User: What surface of the target does this antibody Fv cover? The target is a DUF2007 domain-containing protein from Bacteroidota.

Target sequence: MKDNWVKIYSSVDFYKVEITQAVLKDQEIESVILNKRDSTYLFGEVELYVATDNVLKSKQIISNNDL

Starting design: VH: EVQLVESGGGLVQPGGSLRLSCAASGFTFRYAIMNWVRQAPGKGLEWVGEIIKVGSTITTHYAESVKGRFTISRDDSKNSLYLQMNSLKTEDTAVYYCAREKAHQNDDFSATSSLDPWGQGTTVTVSS VL: DIVMTQTPLSLSVTPGQPASISCKSSQSLVDSNGNAYLNWVLQKPGQSPQRLIYEASNRASGVPDRFSGSGSGTDFTLKISRVEAEDVGVYYCMQTLQLPTFGQGTKLEIK

Predicted starting complex, target first:
Amino acid sequence: MKDNWVKIYSSVDFYKVEITQAVLKDQEIESVILNKRDSTYLFGEVELYVATDNVLKSKQIISNNDL
Amino acid sequence: EVQLVESGGGLVQPGGSLRLSCAASGFTFRYAIMNWVRQAPGKGLEWVGEIIKVGSTITTHYAESVKGRFTISRDDSKNSLYLQMNSLKTEDTAVYYCAREKAHQNDDFSATSSLDPWGQGTTVTVSS
Amino acid sequence: DIVMTQTPLSLSVTPGQPASISCKSSQSLVDSNGNAYLNWVLQKPGQSPQRLIYEASNRASGVPDRFSGSGSGTDFTLKISRVEAEDVGVYYCMQTLQLPTFGQGTKLEIK
């Protein structure tokens, strides 16, 4: 994970995070998925990160598409 | 004005087949996880299944009671969701609803889910 | 599957009086950040289901202030502070932590 990456989305549902990453990719925004779910207890979330410069744009895209 | 409208319900004999449709409008259908939920007469709500599309990849999940008999599909160019029901049983008699999975992102960026909206439902009767 | 258990299954209330519905899950619906994957759905007579409460305590748009949700872990409650005639119907709790499952429903009637 590079310095200056910010979590902008997370869910227990991996598919929701994948859909969100695909939508950001359509808008040419790079993002990184970090799966923090506990494999033993199915606890925690899948997280999505973008570079700091893309935070506001990414949040707007997420809101505009009901993600 | 997000809307879902089901159609295709009817009377069918046990062992028969029926295809339900759900027409969607007012949201970006290709990004949405879509669900089917049913309600037998005088009974509660039962989740039937979901369909997920990530890029070109389709994933579906089903309740055990319908697995192997029901198939969910979608046509994103028509904003339409489908439920193909085969080998129908009398216990499949129900009102069938389509519903959109809606995410709720809070201040911690966590997205929980609900079902909103629901369609009006279409009735399937399986009877000899 | 996560089993959702509602009590009571039927409730008859005098208009203006409070009502309370309990929902218990077979496992916790709350993640490590405190987010609850618990929803309440109302089905009015002759209508399709509609979202009432999401994330245990957040009212959906258009839902009156007399409705409130609470709870954590495995125990959740829906309260109506003053029941009105328009509140009749069947109330379902529903979890979305895994593949969705519903409680049995609680039928609310006016006495």

Model: It covers the strand from Ile8 to Ser11, the helix carrying Tyr15 and Ile19, the Glu45 loop, and the end of the chain around Asp66. Numbering is sequential along each chain. Antibody residues are marked heavy or light; the rest are the target's. Every structure and outcome here is computed, and none is measured.

User: Are heavy I52T and F109Y likely to make the binder stickier?

Model: No, likely less sticky. In the starting design, which remains the parent, heavy Ile52 rests against Tyr15 and heavy Phe109 against Lys7, Ile8 and Lys59. The variant cannot be placed reliably, so its contacts offer no explanation.

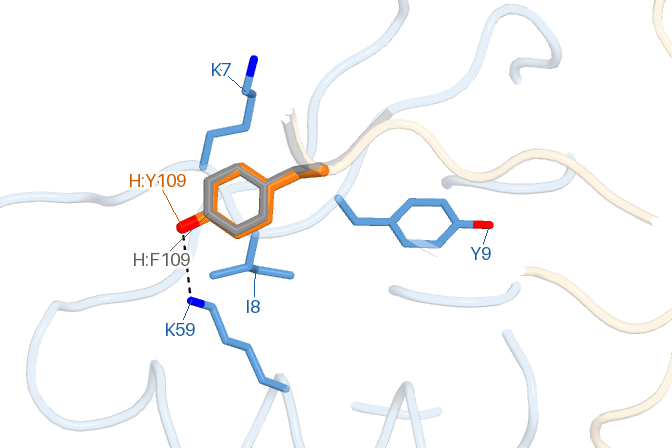
Heavy F109Y near target Lys7, Ile8 and Lys59, with the old side chain gray, the new one orange and target residues blue. Only one of the repeated predictions is pictured each time, with dashes for its possible hydrogen bonds; the description keeps to bonds found in a majority of the models.

User: Heavy Q105R with D108N would impair recognition. True?

Model: Not true; predicted recognition improves. Heavy Gln105 hydrogen-bonds to the Ile8 backbone, whereas arginine lies against Tyr9, Ile62 and Leu67. Heavy position 108 only grazes Lys7 and Ser10 either way. The added packing may help, but so may removing a negative charge. This design becomes the parent.

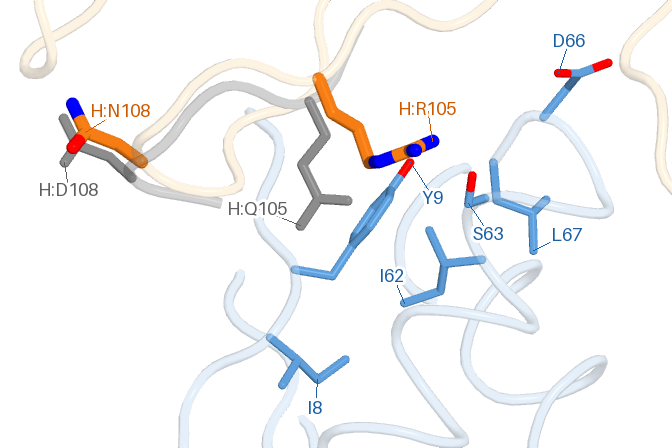
Heavy Q105R and D108N with target Ile8, Tyr9, Ile62 and Leu67.

User: Does heavy G55Y with F109G improve binding, or is it a liability?

Model: It's a predicted liability. Heavy Tyr55 gains packing and a backbone hydrogen bond at Ala22. Heavy Gly109 keeps the backbone bond to Ser10 but has no ring to cover Ile8 and Lys59, a loss that may outweigh the gain in this parent.

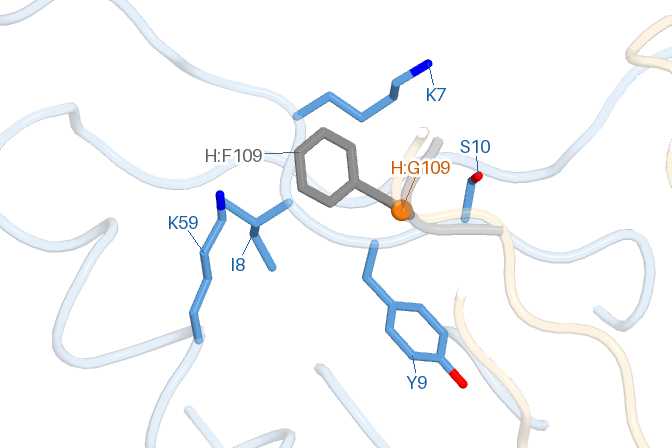
Heavy F109G beside target Ile8, Ser10 and Lys59.

User: Sort heavy F109G with light N33S: stronger binder, weaker binder, or no change.

Model: Weaker binder, as modelled. The ring's contacts disappear again, light Ser33 lacks asparagine's hydrogen bond to Glu45, and the heavy Ala111 backbone loses its bond to Ser11. Either substitution could be responsible.

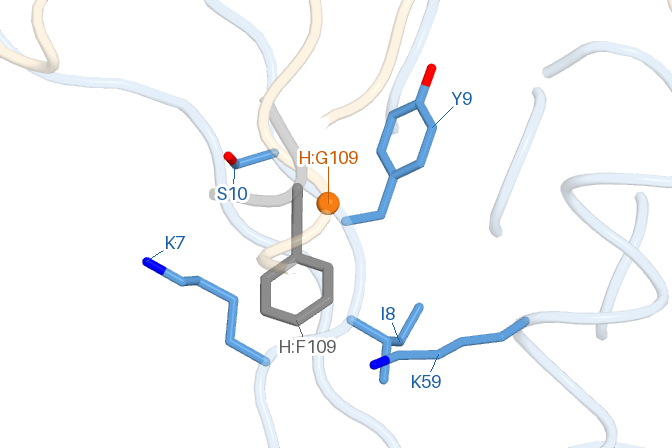
Heavy F109G along target Lys7 to Ser10, with Lys59.

User: Consider heavy I33E and V54L with light L97F. Do they raise, lower, or preserve binding?

Model: They lower predicted binding sharply. The parent's side chains meet Ile19, Glu18 and Val12, respectively. A charge beside nonpolar Ile19 could be costly, but without a dependable model of the new complex, that is conjecture.

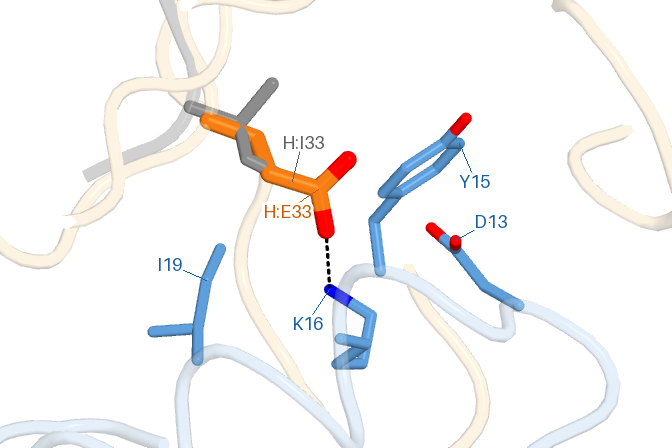
Heavy I33E near target Tyr15, Lys16 and Ile19.

User: Does a design with heavy K102R and S110Y plus light Q98L retain, exceed, or fall short of the parent's binding?

Model: It is expected to fall short. Heavy Arg102 loses lysine's salt bridge to Asp66. Heavy Tyr110 leans on Ser10 and Glu45 without serine's hydrogen bonds to them. Light position 98 makes no lasting contact either way, so the lost polar interactions are the likelier cause.

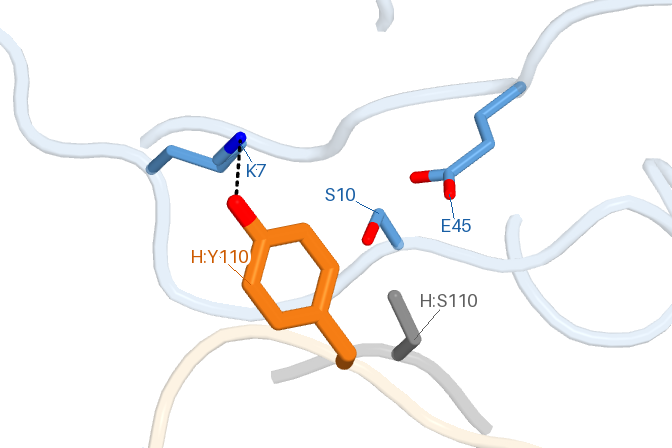
Heavy S110Y beside target Lys7, Ser10 and Glu45.

User: Are heavy G55Y and A103G likely to make the binder stickier?

Model: Yes, likely stickier. Heavy Tyr55 covers Ala22 and Lys25, where glycine hardly reaches. Heavy Gly103 trades alanine's Leu67 contact for a backbone hydrogen bond with Asp66, perhaps because glycine lets the loop settle closer. Heavy Tyr31 gains a bond to Asp26, while heavy Lys102 touches Asp66 without its salt bridge. Both substitutions carry forward.

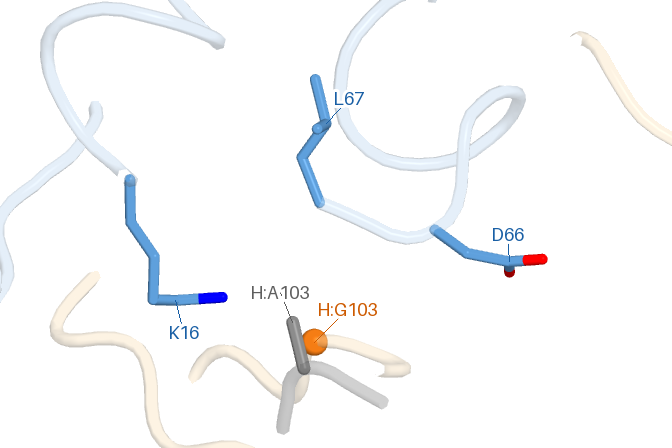
Heavy A103G near target Lys16, Asp66 and Leu67.

User: Heavy T59V with A111H would impair recognition. True?

Model: True, predicted recognition is badly impaired. Heavy Val59 still meets Tyr15, and heavy His111 keeps alanine's contacts with Tyr9 and Ser10. Despite new polar contacts elsewhere, heavy Arg105 leaves Tyr9 and Leu67, suggesting that histidine crowds the loop.

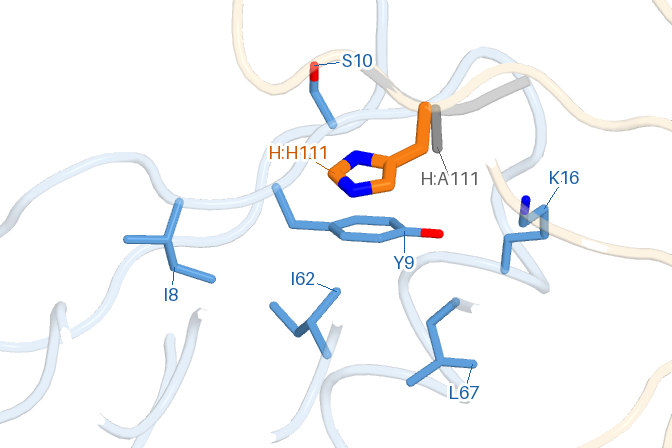
Heavy A111H among target Tyr9, Ser10, Lys16 and Leu67.

User: Does heavy Y55N with G103F improve binding, or is it a liability?

Model: It's a large predicted liability. Heavy Asn55 gives up most of tyrosine's contact. Heavy Phe103 reaches Lys16, Ile19 and Leu67 but loses the Asp66 backbone bond, and its loop loses packing against Ile62 and Lys59. Added bulk here may disturb the neighbouring fit.

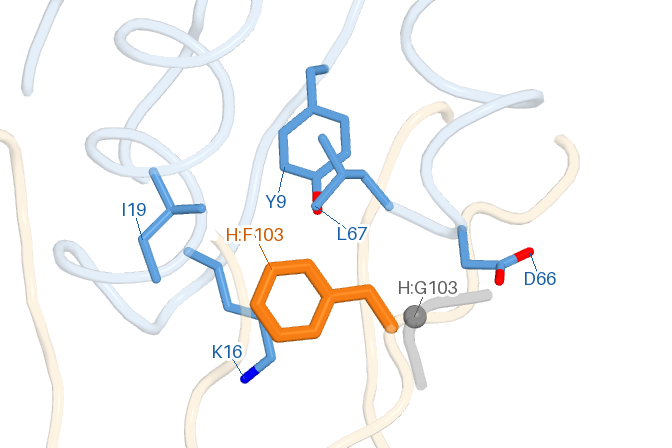
Heavy G103F among target Lys16, Ile19, Asp66 and Leu67.

User: Which bin fits heavy S110N with A111L: stronger, weaker, or no change?

Model: A much weaker binder, by prediction. Heavy Asn110 loses serine's bond to Glu45, and heavy Leu111 loses both the Tyr9 packing and the Ser10 backbone bond. Leucine may be too large to lie against the strand.

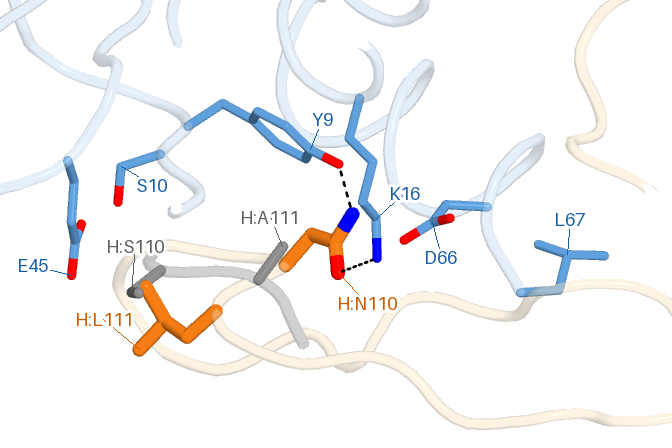
Heavy A111L and S110N near target Tyr9, Ser10 and Glu45.

User: Consider heavy F109Q with S110N. Does it raise, lower, or preserve binding?

Model: It preserves computed binding, and the parent stays. Heavy Gln109 keeps the Ile8 and Ser10 contacts, though not Lys59, and heavy Asn110 bonds to Glu45 as serine does. Tolerance of asparagine here points toward heavy A111L as the previous design's main problem.

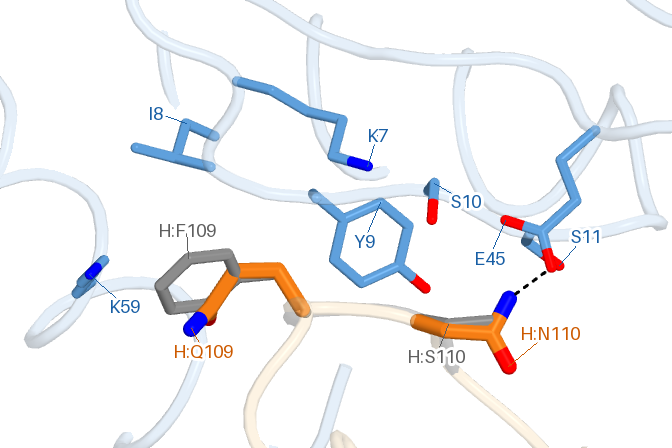
Heavy F109Q and S110N with target Ile8, Ser10, Glu45 and Lys59.

User: Does heavy E101Q with light S32T retain, exceed, or fall short of the parent's binding?

Model: It is predicted to retain it. Heavy Gln101 replaces the Lys16 salt bridge with a hydrogen bond and removes a negative charge near Asp13, effects that may cancel. Light Thr32 meets Phe43, whereas serine skims Gly44. Neither substitution is kept.

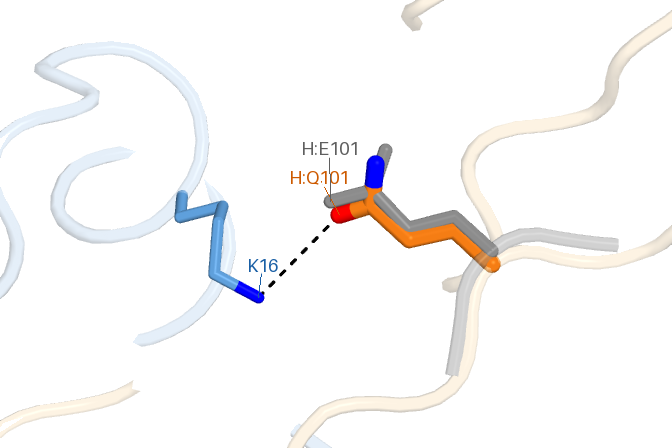
Heavy E101Q beside target Lys16.

User: Are heavy E101L and G103R likely to make the binder stickier?

Model: No, likely far less sticky. Heavy Leu101 cannot form the Lys16 salt bridge. Heavy Arg103 bonds to Tyr9, Thr20 and the Lys16 backbone but forfeits glycine's bond with Asp66. Placing a bulky cation beside Lys16 while removing that lysine's partner is plausibly costly.

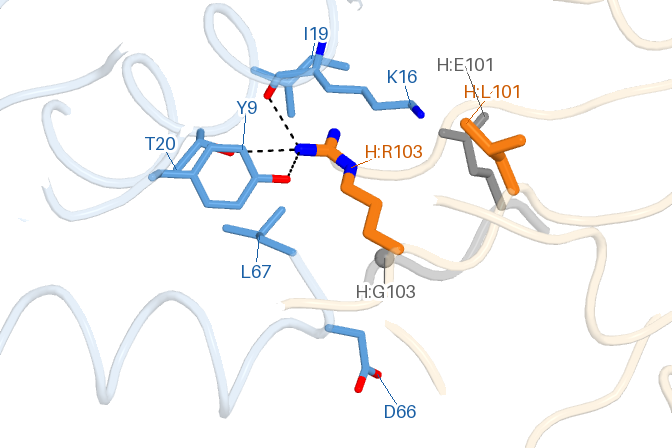
Heavy G103R and E101L among target Tyr9, Lys16, Thr20 and Asp66.

User: Heavy R105Y and F109G with light N33S would impair recognition. True?

Model: Not true; modelled recognition improves, making this the parent. Heavy Tyr105 keeps arginine's Tyr9 and Ile62 contacts, drops Leu67, adds Ile8 and Lys59, and hydrogen-bonds to the Ile8 backbone. Heavy Gly109 still pairs with Ser10, and light Ser33 now holds Glu45. Those two substitutions fare poorly in an earlier parent, so tyrosine may compensate by covering the surface that heavy Phe109 vacates.

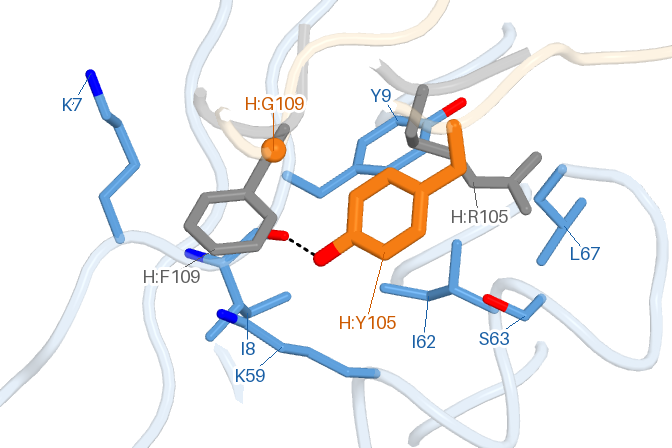
Heavy R105Y and F109G near target Ile8, Tyr9, Lys59 and Ile62.

User: Do heavy Y31R, Y55P and S110V improve binding, or are they a liability?

Model: They're a severe predicted liability. Heavy Arg31 turns the Asp26 hydrogen bond into a salt bridge but leaves Asn65. Heavy Pro55 and Val110 lose hydrogen bonds to the Ala22 backbone and Ser10, respectively, and light-chain contacts with Glu45 and Val12 thin out. No single cause can be separated.

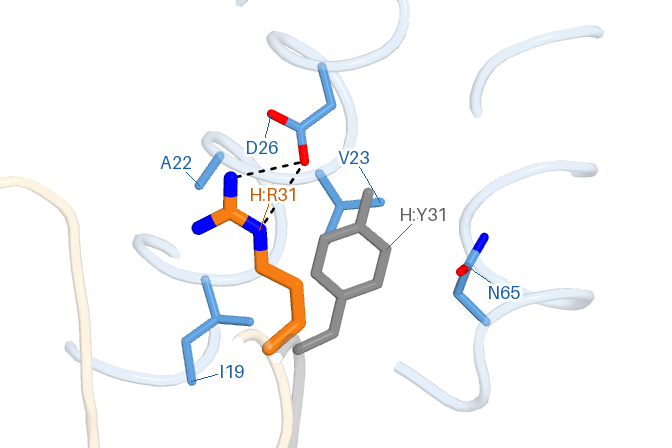
Heavy Y31R near target Ala22, Val23, Asp26 and Asn65.

User: Sort heavy Y31D and S110G with light Q98R: stronger, weaker, or no change.

Model: Much weaker, as computed. In the parent, heavy Tyr31 bonds to Asp26, heavy Ser110 bonds to Ser10, and light Gln98 has no persistent contact. Aspartate might repel Asp26, but the variant's placement is too uncertain to tell.

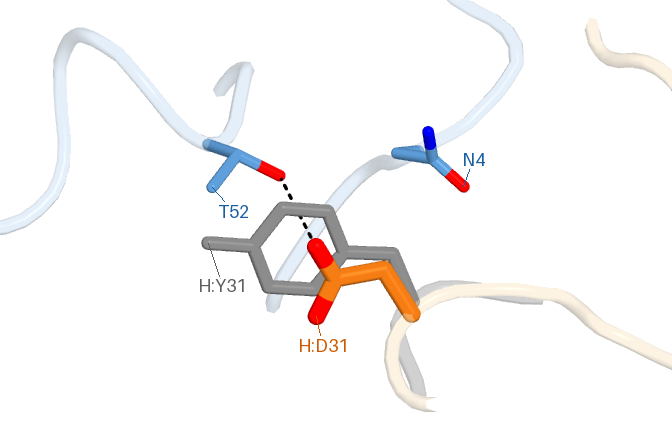
Heavy Y31D, with the old binder overlaid on the new pose, near target Asn4 and Thr52.

User: Consider heavy R30H, I33M and E101H. Do they raise, lower, or preserve binding?

Model: They lower expected binding. Heavy His30 loses the salt bridge to Asp26, and heavy His101 the one to Lys16, though it still touches that lysine. Heavy Met33 keeps Ile19 and adds Lys16, apparently too little to compensate.

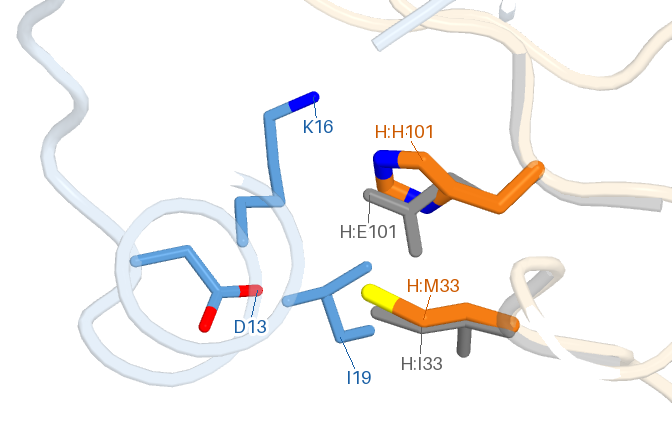
Heavy I33M and E101H beside target Asp13, Lys16 and Ile19.

User: Does heavy Y31R with Y105F retain, exceed, or fall short of the parent's binding?

Model: It is predicted to fall far short. Heavy Arg31 again pairs with Asp26 and leaves Asn65. Heavy Phe105, lacking the hydroxyl, loses its bond and packing with Ile8. The antibody shifts, and heavy Glu101 loses its Lys16 salt bridge. Either substitution could drive this.

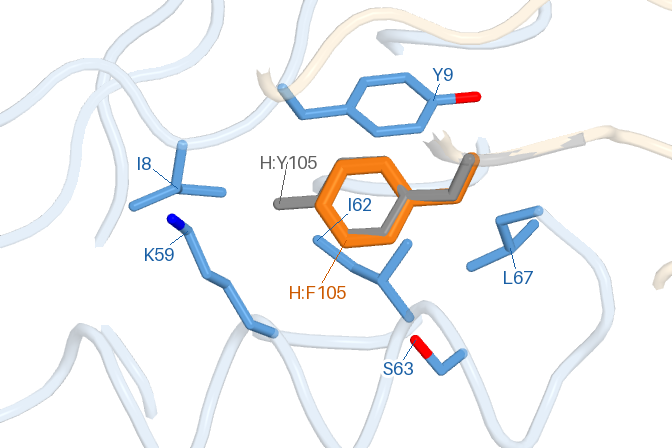
Heavy Y105F near target Ile8, Tyr9, Lys59 and Ile62.

User: Which design is best overall, and what does this target want?

Model: The best carries heavy G55Y, A103G, Q105Y, D108N and F109G with light N33S. Its predicted binding is far better than the starting design's, and its interface is modelled with confidence.

Final design: VH: EVQLVESGGGLVQPGGSLRLSCAASGFTFRYAIMNWVRQAPGKGLEWVGEIIKVYSTITTHYAESVKGRFTISRDDSKNSLYLQMNSLKTEDTAVYYCAREKGHYNDNGSATSSLDPWGQGTTVTVSS VL: DIVMTQTPLSLSVTPGQPASISCKSSQSLVDSSGNAYLNWVLQKPGQSPQRLIYEASNRASGVPDRFSGSGSGTDFTLKISRVEAEDVGVYYCMQTLQLPTFGQGTKLEIK

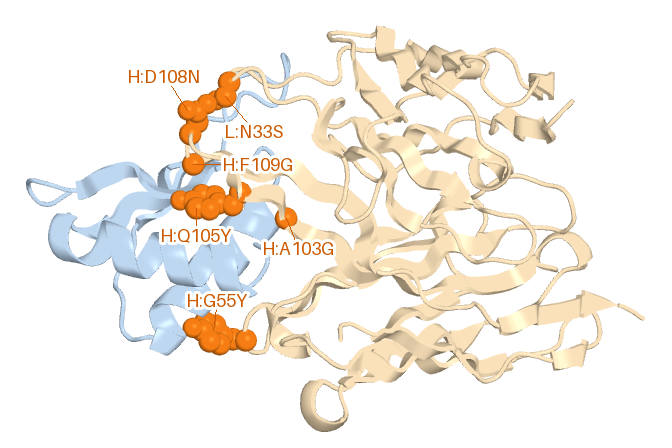
The whole final complex, with the target pale blue, the binder pale orange and side chains that differ from the start as orange spheres.

The predictions favor a heavy CDR3 whose backbone bonds to Ser10 and Asp66, with small residues at the close approaches: glycine at heavy 103 and alanine at heavy 111. They favor covering Ile8, best achieved with heavy Tyr105, alongside which heavy 109 can be glycine. Heavy 110 suits a compact hydrogen-bonding side chain, and heavy 101 suits glutamate or glutamine facing Lys16.

Along the helix, the favored design places heavy Tyr31 and Tyr55 over Val23 and Ala22, heavy Arg30 beside Asp26, and nonpolar heavy Ile33 and Ile52 against Ile19 and Tyr15. The light chain covers Val12 and offers Glu45 a hydrogen bond.

Because substitutions come in groups, these preferences are inferences. The predictions argue against bulk at heavy 103 or 111, charged replacements for heavy Tyr31, and removing the side chain at heavy 109 while nothing else covers Ile8.